# Nanobody variants against a rhodanese-related sulfurtransferase

An aromatic residue at the tip of an acidic tail marked this site: the phenylalanine that ends the sequence of the target, a rhodanese-related sulfurtransferase.

Target sequence: MDGEISPSEVESLLETAEAPRIVDIRSPAAFRRGHIPGSENIPFDELPQRVESLAEADRIVTVCPHGQASVQAARLIGSYEGTDTARVESMHGGLTEWDGEFDTETTDATEGPDAPF

Starting nanobody: EVQLVESGGGLVQPGGSLRLSCAASGFTFRLSPMGWFRQAPGQEREFVAAIRWDGSRTDYSDSAEGRFTISRDNAKNTVYLQMNSLKPEDTGVYFCARRVIKFEEPPRVVWGQGTQVTVSS

A model of the two together, with the target as the first chain:
């Protein structure tokens, strides 16, 4: 599939050694509340300034809630000459169709440590 | 179906050690945060320890810090609790726990059935 990848394919890749770099384009607050394990948060508004950090990646998957804005994020990453050899895909359907595991970020004890319950 | 099966509990003297195991199935264990809780008779279930999916972070209750160690073996789908320097206050049922986090849903917990730990002379 050129340009898009299904949530089930992403989940399968995460279960192997060939995991892509997953770029979550949501706000930091949304990311902290839950995200795909191992994904990194680059909000869409910051992506033009931060795309250079992805230059070494072989495979990049962009994600958002519904799989629409992440298409535009994938196009932006693919247009950057430092990532023009990477396989850049948007996760179709977005996080609303993600049935895999989810992670959250914790803060230190002064902000309520993240006990898993 | 998700299953969490605890083992390794028993009767031990104060100052002794026990190693609890939790065998997990029915989910992607290596990507899931796992934890241990305990419940003494007449008390609410309380947090003991937690470990991040990749093992990069562990958290302990004040009573467990320095005495208990949580670890995981993703090849065996198993999480462990090594309990050293046990005290009578550690007596209770110990539960393996998986925190389930889904997009735009409240977090929930899946519990094992528990294993009894009794520390008594």
């Amino acid at each position: 599939m050129d340009g898009e990848i299904s949530p089930s394919e992403v989940e399968s890749l995460l279960e192997t050694a060939e995991a892509p770099r997953i770029v979550d384009i949501r706000s930091p607050a949304a990311f902290r509340r839950g995200h795909i394990p191992g994904s990194e948060n680059i909000p869409f508004d910051e992506l033009p300034q931060r795309v250079e950090s992805l230059a070494e990646a072989d495979r990049i998957v962009t994600v958002c809630p519904h799989g629409q804005a992440s298409v535009q994020a994938a196009r932006l990453i693919g247009s950057y000459e430092g990532t023009d050899t990477a396989r850049v895909e948007s996760m179709h359907g977005g996080l609303t169709e993600w049935d895999g595991e989810f992670d959250t970020e914790t803060t230190d004890a002064t902000e309520g440590p993240d006990a898993p319950f | 179906e998700v299953q969490l099966v605890e083992s390794g509990g028993g009767l031990v003297q104060p100052g002794g050690s026990l190693r609890l195991s939790c065998a997990a199935s029915g989910f992607t264990f290596r990507l899931s945060p796992m934890g241990w809780f305990r419940q003494a008779p007449g008390q609410e279930r309380e947090f003991v320890a937690a470990i991040r999916w990749d093992g990069s972070r562990t958290d302990y209750s004040d009573s467990a810090e320095g005495r208990f160690t949580i670890s995981r073996d993703n090849a065996k789908n198993t999480v462990y609790l090594q309990m050293n320097s046990l005290k009578p206050e550690d007596t209770g049922v110990y539960f393996c726990a998986r925190r389930v986090i889904k997009f735009e849903e409240p977090p929930r917990v899946v519990w094992g059935q528990g294993t009894q730990v009794t520390v008594s002379s």

Residues are numbered sequentially along each chain, not by an antibody scheme. Every structure and outcome here was a computed prediction, and none was measured.

In the starting design, the binder's framework and CDR3 surrounded target Phe117, CDR1 reached target Glu15, and the three CDRs converged on the target loop around Glu101 and Asp103. Each variant was compared with its parent, the best design at that point.

1. Isoleucine in place of Phe27 was predicted to be severely damaging. This CDR1 ring had only grazed target Glu101, yet without it the binder could not be placed reliably. So faint a contact did not explain the loss; the ring may have supported the loop's shape.

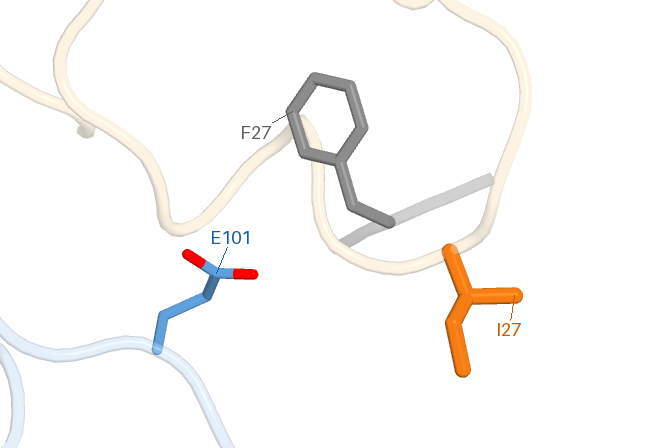
Isoleucine (orange) in place of Phe27 (gray) near target Glu101 (blue), with the variant laid onto the parent's pose. In every panel, a dashed line is a polar contact in that particular model; the text counts only contacts that most of the models share.

2. With leucine in place of Arg98 and phenylalanine in place of Arg99, predicted binding was far weaker. These CDR3 arginines had respectively formed a salt bridge with target Glu101 and rested against target Phe117. No dependable complex emerged, plausibly because positive charge had been removed opposite an acidic surface.

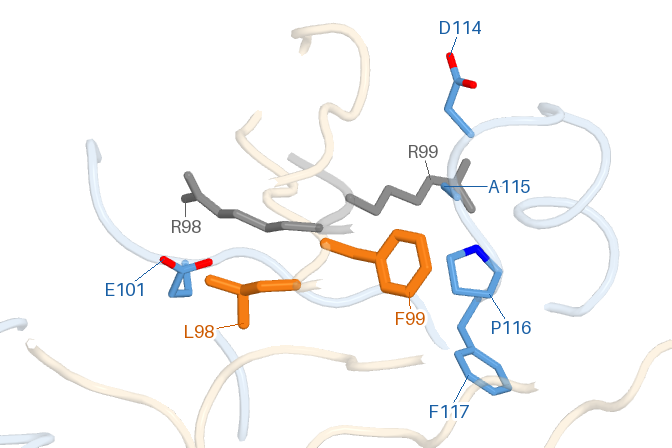
Leucine and phenylalanine in place of Arg98 and Arg99, with target Glu101 and Phe117.

3. Glutamine in place of Arg57, with asparagine in place of Lys102, underperformed badly in silico. The CDR2 arginine had skimmed target Thr106 and Thr107, and the CDR3 lysine had hydrogen-bonded to the backbone of target Asp99 and Gly100. The binder's placement became uncertain, perhaps again through lost charge.

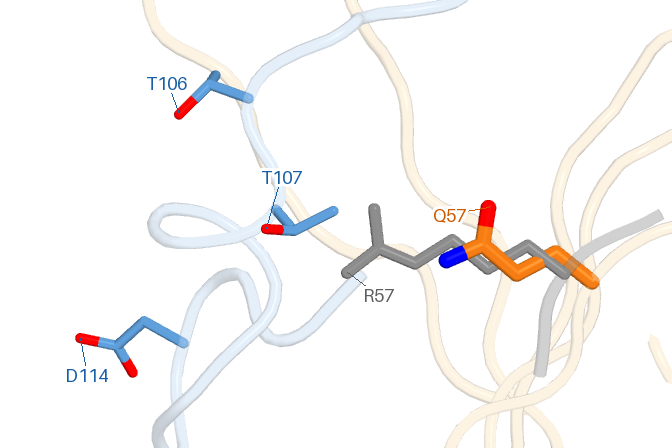
Glutamine in place of Arg57, with target Thr106, Thr107 and Asp114.

4. Serine in place of Arg57 and glutamine in place of Phe103 were predicted to be tolerated, and the parent stayed. Serine made no lasting contact. In CDR3, the ring had lain against target Pro65, Leu95, Thr96 and Phe102; glutamine kept the last contact and hydrogen-bonded to the backbone of target Leu95 and Trp98, possibly compensating.

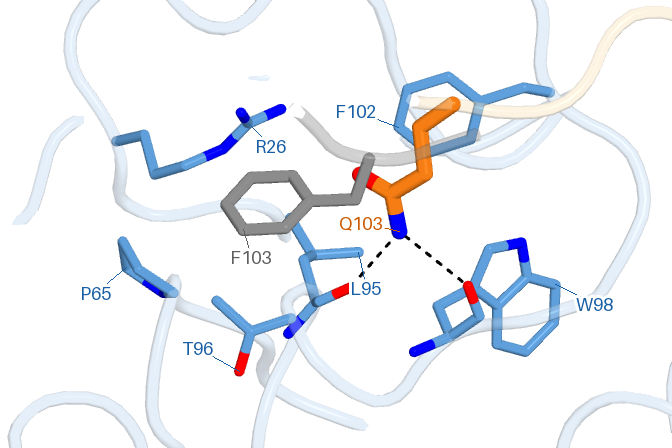
Glutamine in place of Phe103, with target Leu95, Trp98 and Phe102.

5. Methionine in place of Ile101 and tyrosine in place of Val109, both in CDR3, outperformed in silico and were carried forward. Methionine stayed against target Phe102 and Thr104 but left Asp103. Valine had touched only target Phe117, whereas the larger tyrosine also reached Thr110 and Pro113 and hydrogen-bonded to the Phe117 backbone. Binder Arg99 gained a salt bridge with target Asp103.

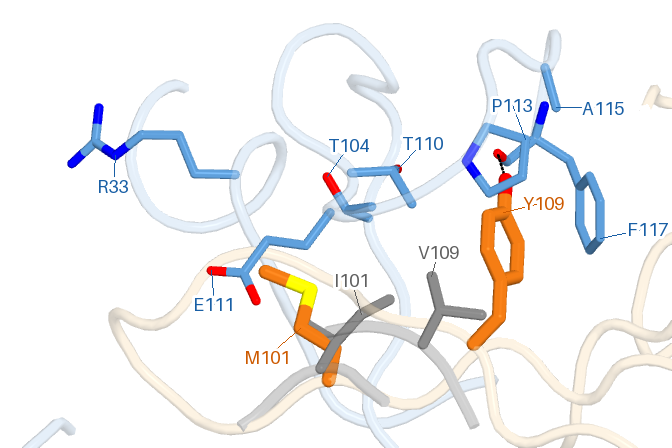
Methionine and tyrosine in place of Ile101 and Val109, with target Thr104, Pro113 and Phe117.

6. Leucine in place of both Met101 and Arg108 was expected to give a much weaker binder. Leu101 kept methionine's partners, and CDR3's Arg108 had only brushed target Thr110 and Glu111. However, salt bridges to target Asp99 and Asp103 disappeared elsewhere, suggesting a disturbance along the loop.

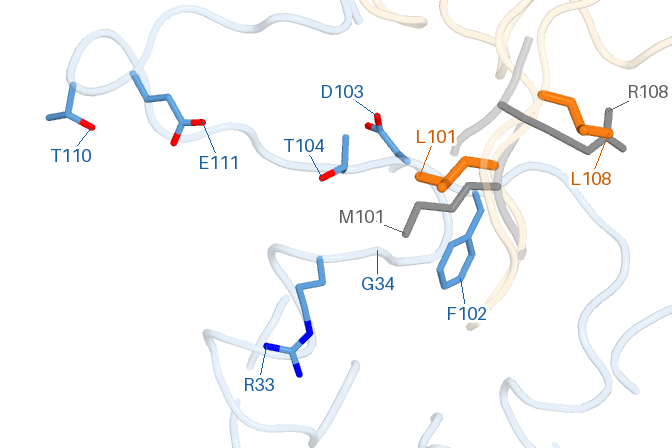
Leucines in place of Met101 and Arg108, with target Phe102, Thr104 and Glu111.

7. Histidine in place of Arg52 and asparagine in place of Pro106 sharply weakened predicted binding. In the parent, the CDR2 arginine lightly touched target Asp103, and the CDR3 proline lay against target Ala109 and Glu111. The variant found no convincing arrangement; lost charge or lost loop rigidity could have been responsible.

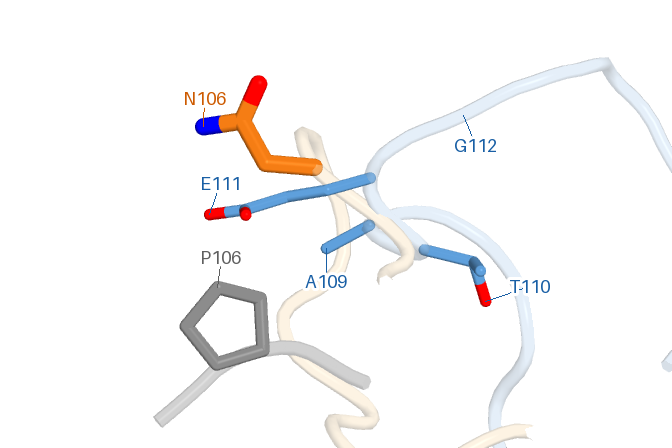
Asparagine in place of Pro106, laid onto the parent's pose near target Ala109 and Glu111.

8. Phenylalanine in place of Leu31, with glutamate in place of Pro107, underperformed in silico. The CDR1 ring kept leucine's contacts with target Leu14, Pro37 and Glu101. In CDR3, glutamate lost proline's packing against target Thr110 and its backbone hydrogen bond with Glu111. An acid probably suited this acidic tail poorly, though neither change was tested alone.

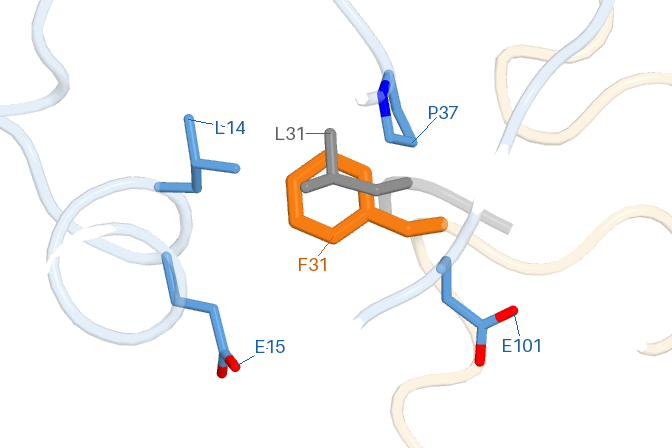
Phenylalanine in place of Leu31, with target Leu14, Pro37 and Glu101.

9. Methionine in place of Arg99 and isoleucine in place of Pro107 were predicted to be damaging. Methionine still met target Phe117 but, being uncharged, lost the salt bridge with Asp103. Isoleucine gave up the backbone bond to target Glu111, and the binder's framework residues Phe37 and Phe47 lost touch with target Phe117.

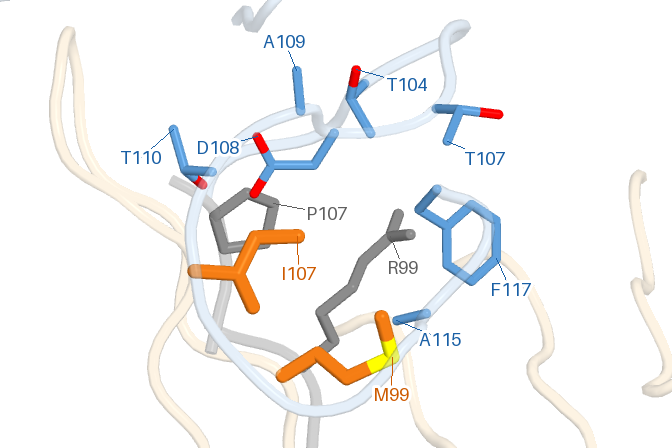
Methionine and isoleucine in place of Arg99 and Pro107, with target Thr110 and Phe117.

10. Leucine in place of Phe103 left predicted binding about level and was not kept. The smaller hydrophobic side chain reached the same target residues, Pro65, Leu95, Thr96 and Phe102, so an aromatic ring seemed unnecessary there.

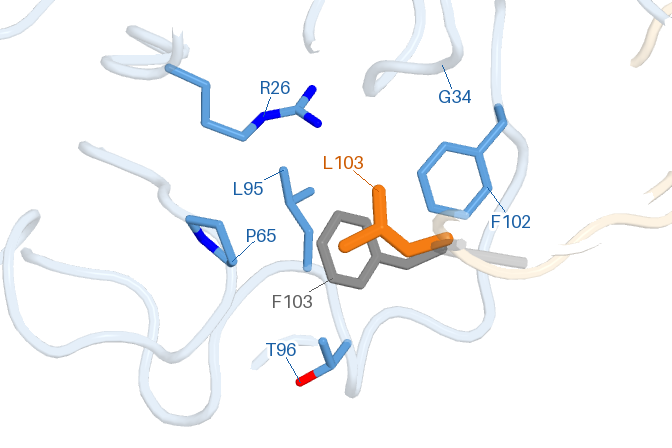
Leucine in place of Phe103, with target Pro65, Leu95, Thr96 and Phe102.

11. With arginine in place of Leu31 and phenylalanine in place of Pro106, the variant was expected to be a far weaker binder. It had no reliable position on the target. Arginine may have fitted poorly against the nonpolar target Leu14 and Pro37, or CDR3 may have needed its proline, also removed in variant 7.

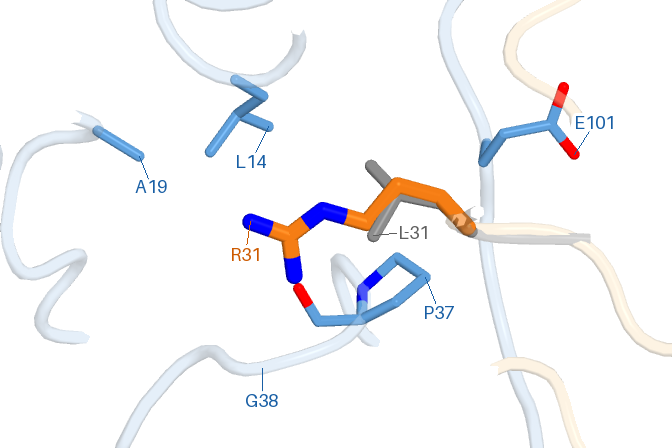
Arginine in place of Leu31, laid onto the parent's pose near target Leu14 and Pro37.

12. Isoleucine in place of Met101 and leucine in place of Phe103 gave weaker predicted binding. Isoleucine regained target Asp103, while leucine left target Pro65, Leu95 and Thr96 for Gly34, retaining Phe102. Because the leucine alone had been tolerated, losing methionine was the likelier cause.

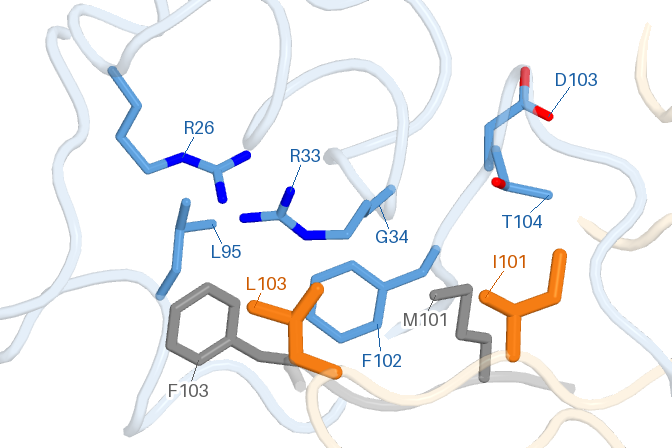
Isoleucine and leucine in place of Met101 and Phe103, with target Gly34, Phe102 and Asp103.

13. Serine in place of Thr28 was predicted to be advantageous, and this variant became the parent. The CDR1 hydroxyl still hydrogen-bonded to target Glu15, without threonine's packing. Binder Trp53 gained packing against target Asp103, and binder Arg99 traded its salt bridge for hydrogen bonds to target Thr104 and the Phe102 backbone. The local contacts alone did not explain the gain.

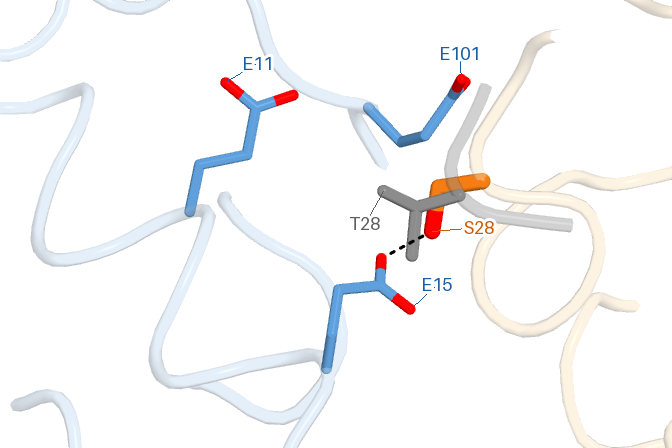
Serine in place of Thr28, with target Glu11, Glu15 and Glu101.

14. Isoleucine in place of Pro33 underperformed in silico. The CDR1 proline had scarcely reached target Phe102 and Phe117, whereas isoleucine pressed against Asp103 and Phe117. Neighboring binder Ser32 lost its hydrogen bond to target Glu101, so the branched side chain may have displaced the loop.

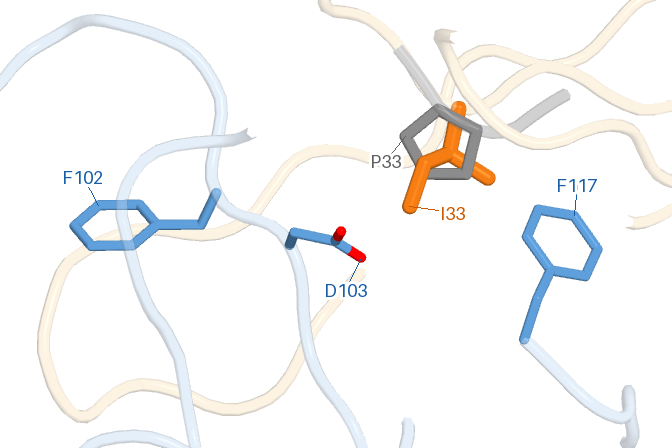
Isoleucine in place of Pro33, with target Phe102, Asp103 and Phe117.

15. Valine in place of Tyr109 made predicted binding weaker. It still touched target Phe117 but lost the backbone hydrogen bond there and the contacts with Thr110 and Pro113. This reversal isolated the tyrosine's contribution, which probably came from its reach and hydrogen bonding.

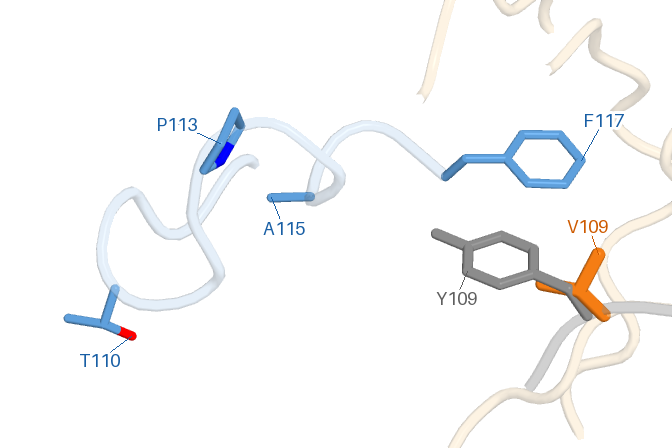
Valine in place of Tyr109, with target Thr110, Pro113 and Phe117.

16. Threonine in place of Ser28, with valine in place of Tyr109, was expected to yield a weaker binder. Threonine recovered its packing against target Glu15, and valine touched target Asp114 and Phe117, but tyrosine's hydrogen bond and wider reach were gone. The result agreed with variants 13 and 15.

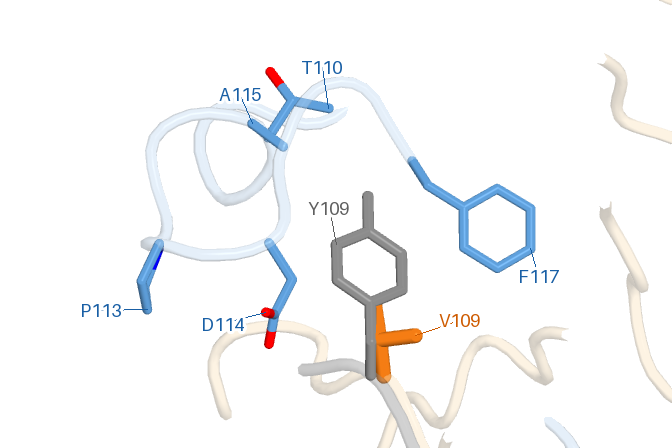
Valine in place of Tyr109, with target Pro113, Asp114 and Phe117.

17. Threonine in place of both Ser28 and Met101 was predicted to be highly damaging. Thr28 kept the bond to target Glu15, but the short Thr101 held only target Phe102 and lost Thr104. Binder Arg99 also lost its bonds to those last two residues. Shortening position 101 probably added to the cost of reversing position 28.

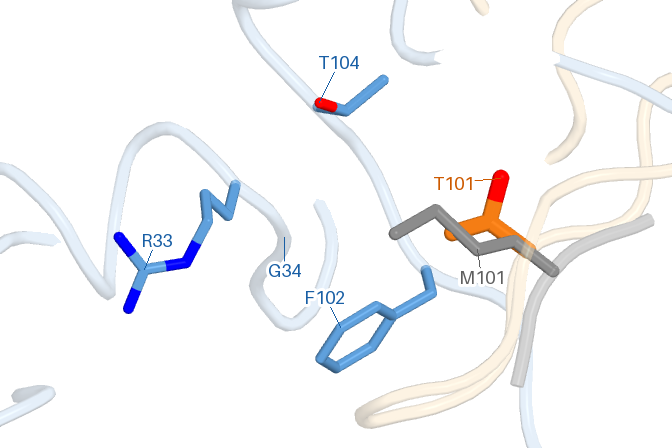
Threonine in place of Met101, with target Phe102 and Thr104.

18. Alanine in place of Pro33 and leucine in place of Phe103 outperformed the parent in silico, and both were kept. Alanine settled against target Phe117, which proline had only grazed. Leucine retained target Leu95, Thr96 and Phe102 but not Pro65, and binder Glu104 gained a salt bridge with target Arg33. Leucine's neutrality on an earlier parent hinted at a role for alanine, which was never tested alone.

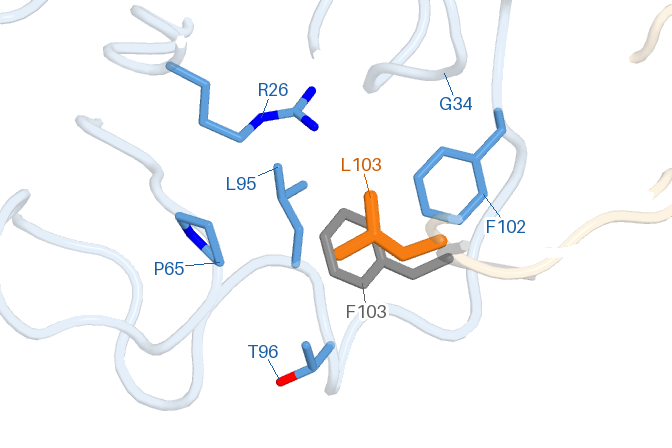
Leucine in place of Phe103, with target Leu95, Thr96 and Phe102.

Variant 18 was the best overall, differing from the start by Ser28, Ala33, Met101, Leu103 and Tyr109. Its interface was confidently modelled, and it was expected to be a far stronger binder than the starting design.

Final nanobody: EVQLVESGGGLVQPGGSLRLSCAASGFSFRLSAMGWFRQAPGQEREFVAAIRWDGSRTDYSDSAEGRFTISRDNAKNTVYLQMNSLKPEDTGVYFCARRVMKLEEPPRYVWGQGTQVTVSS

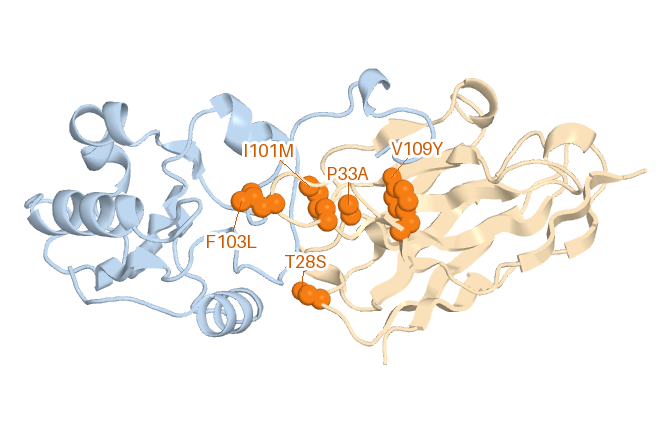
The final complex, with the target pale blue, the binder pale orange and side chains that differ from the start as orange spheres.

The predictions favored a binder that enclosed the target's tail and met its acidic loop with positive charge. Binder Phe37, Phe47 and Tyr109 supplied aromatic surface around target Phe117, with tyrosine adding a hydrogen bond. Binder Arg52, Arg98 and Lys102 paired with target Asp103, Glu101 and Asp99, while binder Arg99 linked loop and tail. Elsewhere on the binder, the preferred side chains were a small hydroxyl at 28, a long, unbranched methionine at 101 and, tentatively, a small residue at 33. Position 103 accepted phenylalanine, leucine or glutamine, each touching target Phe102.

The predictions argued against isoleucine at binder positions 27 and 33 and valine at 109. On the less certain evidence of paired changes, they also discouraged replacing Leu31, Pro106 or Pro107, or stripping positive charge from CDR3.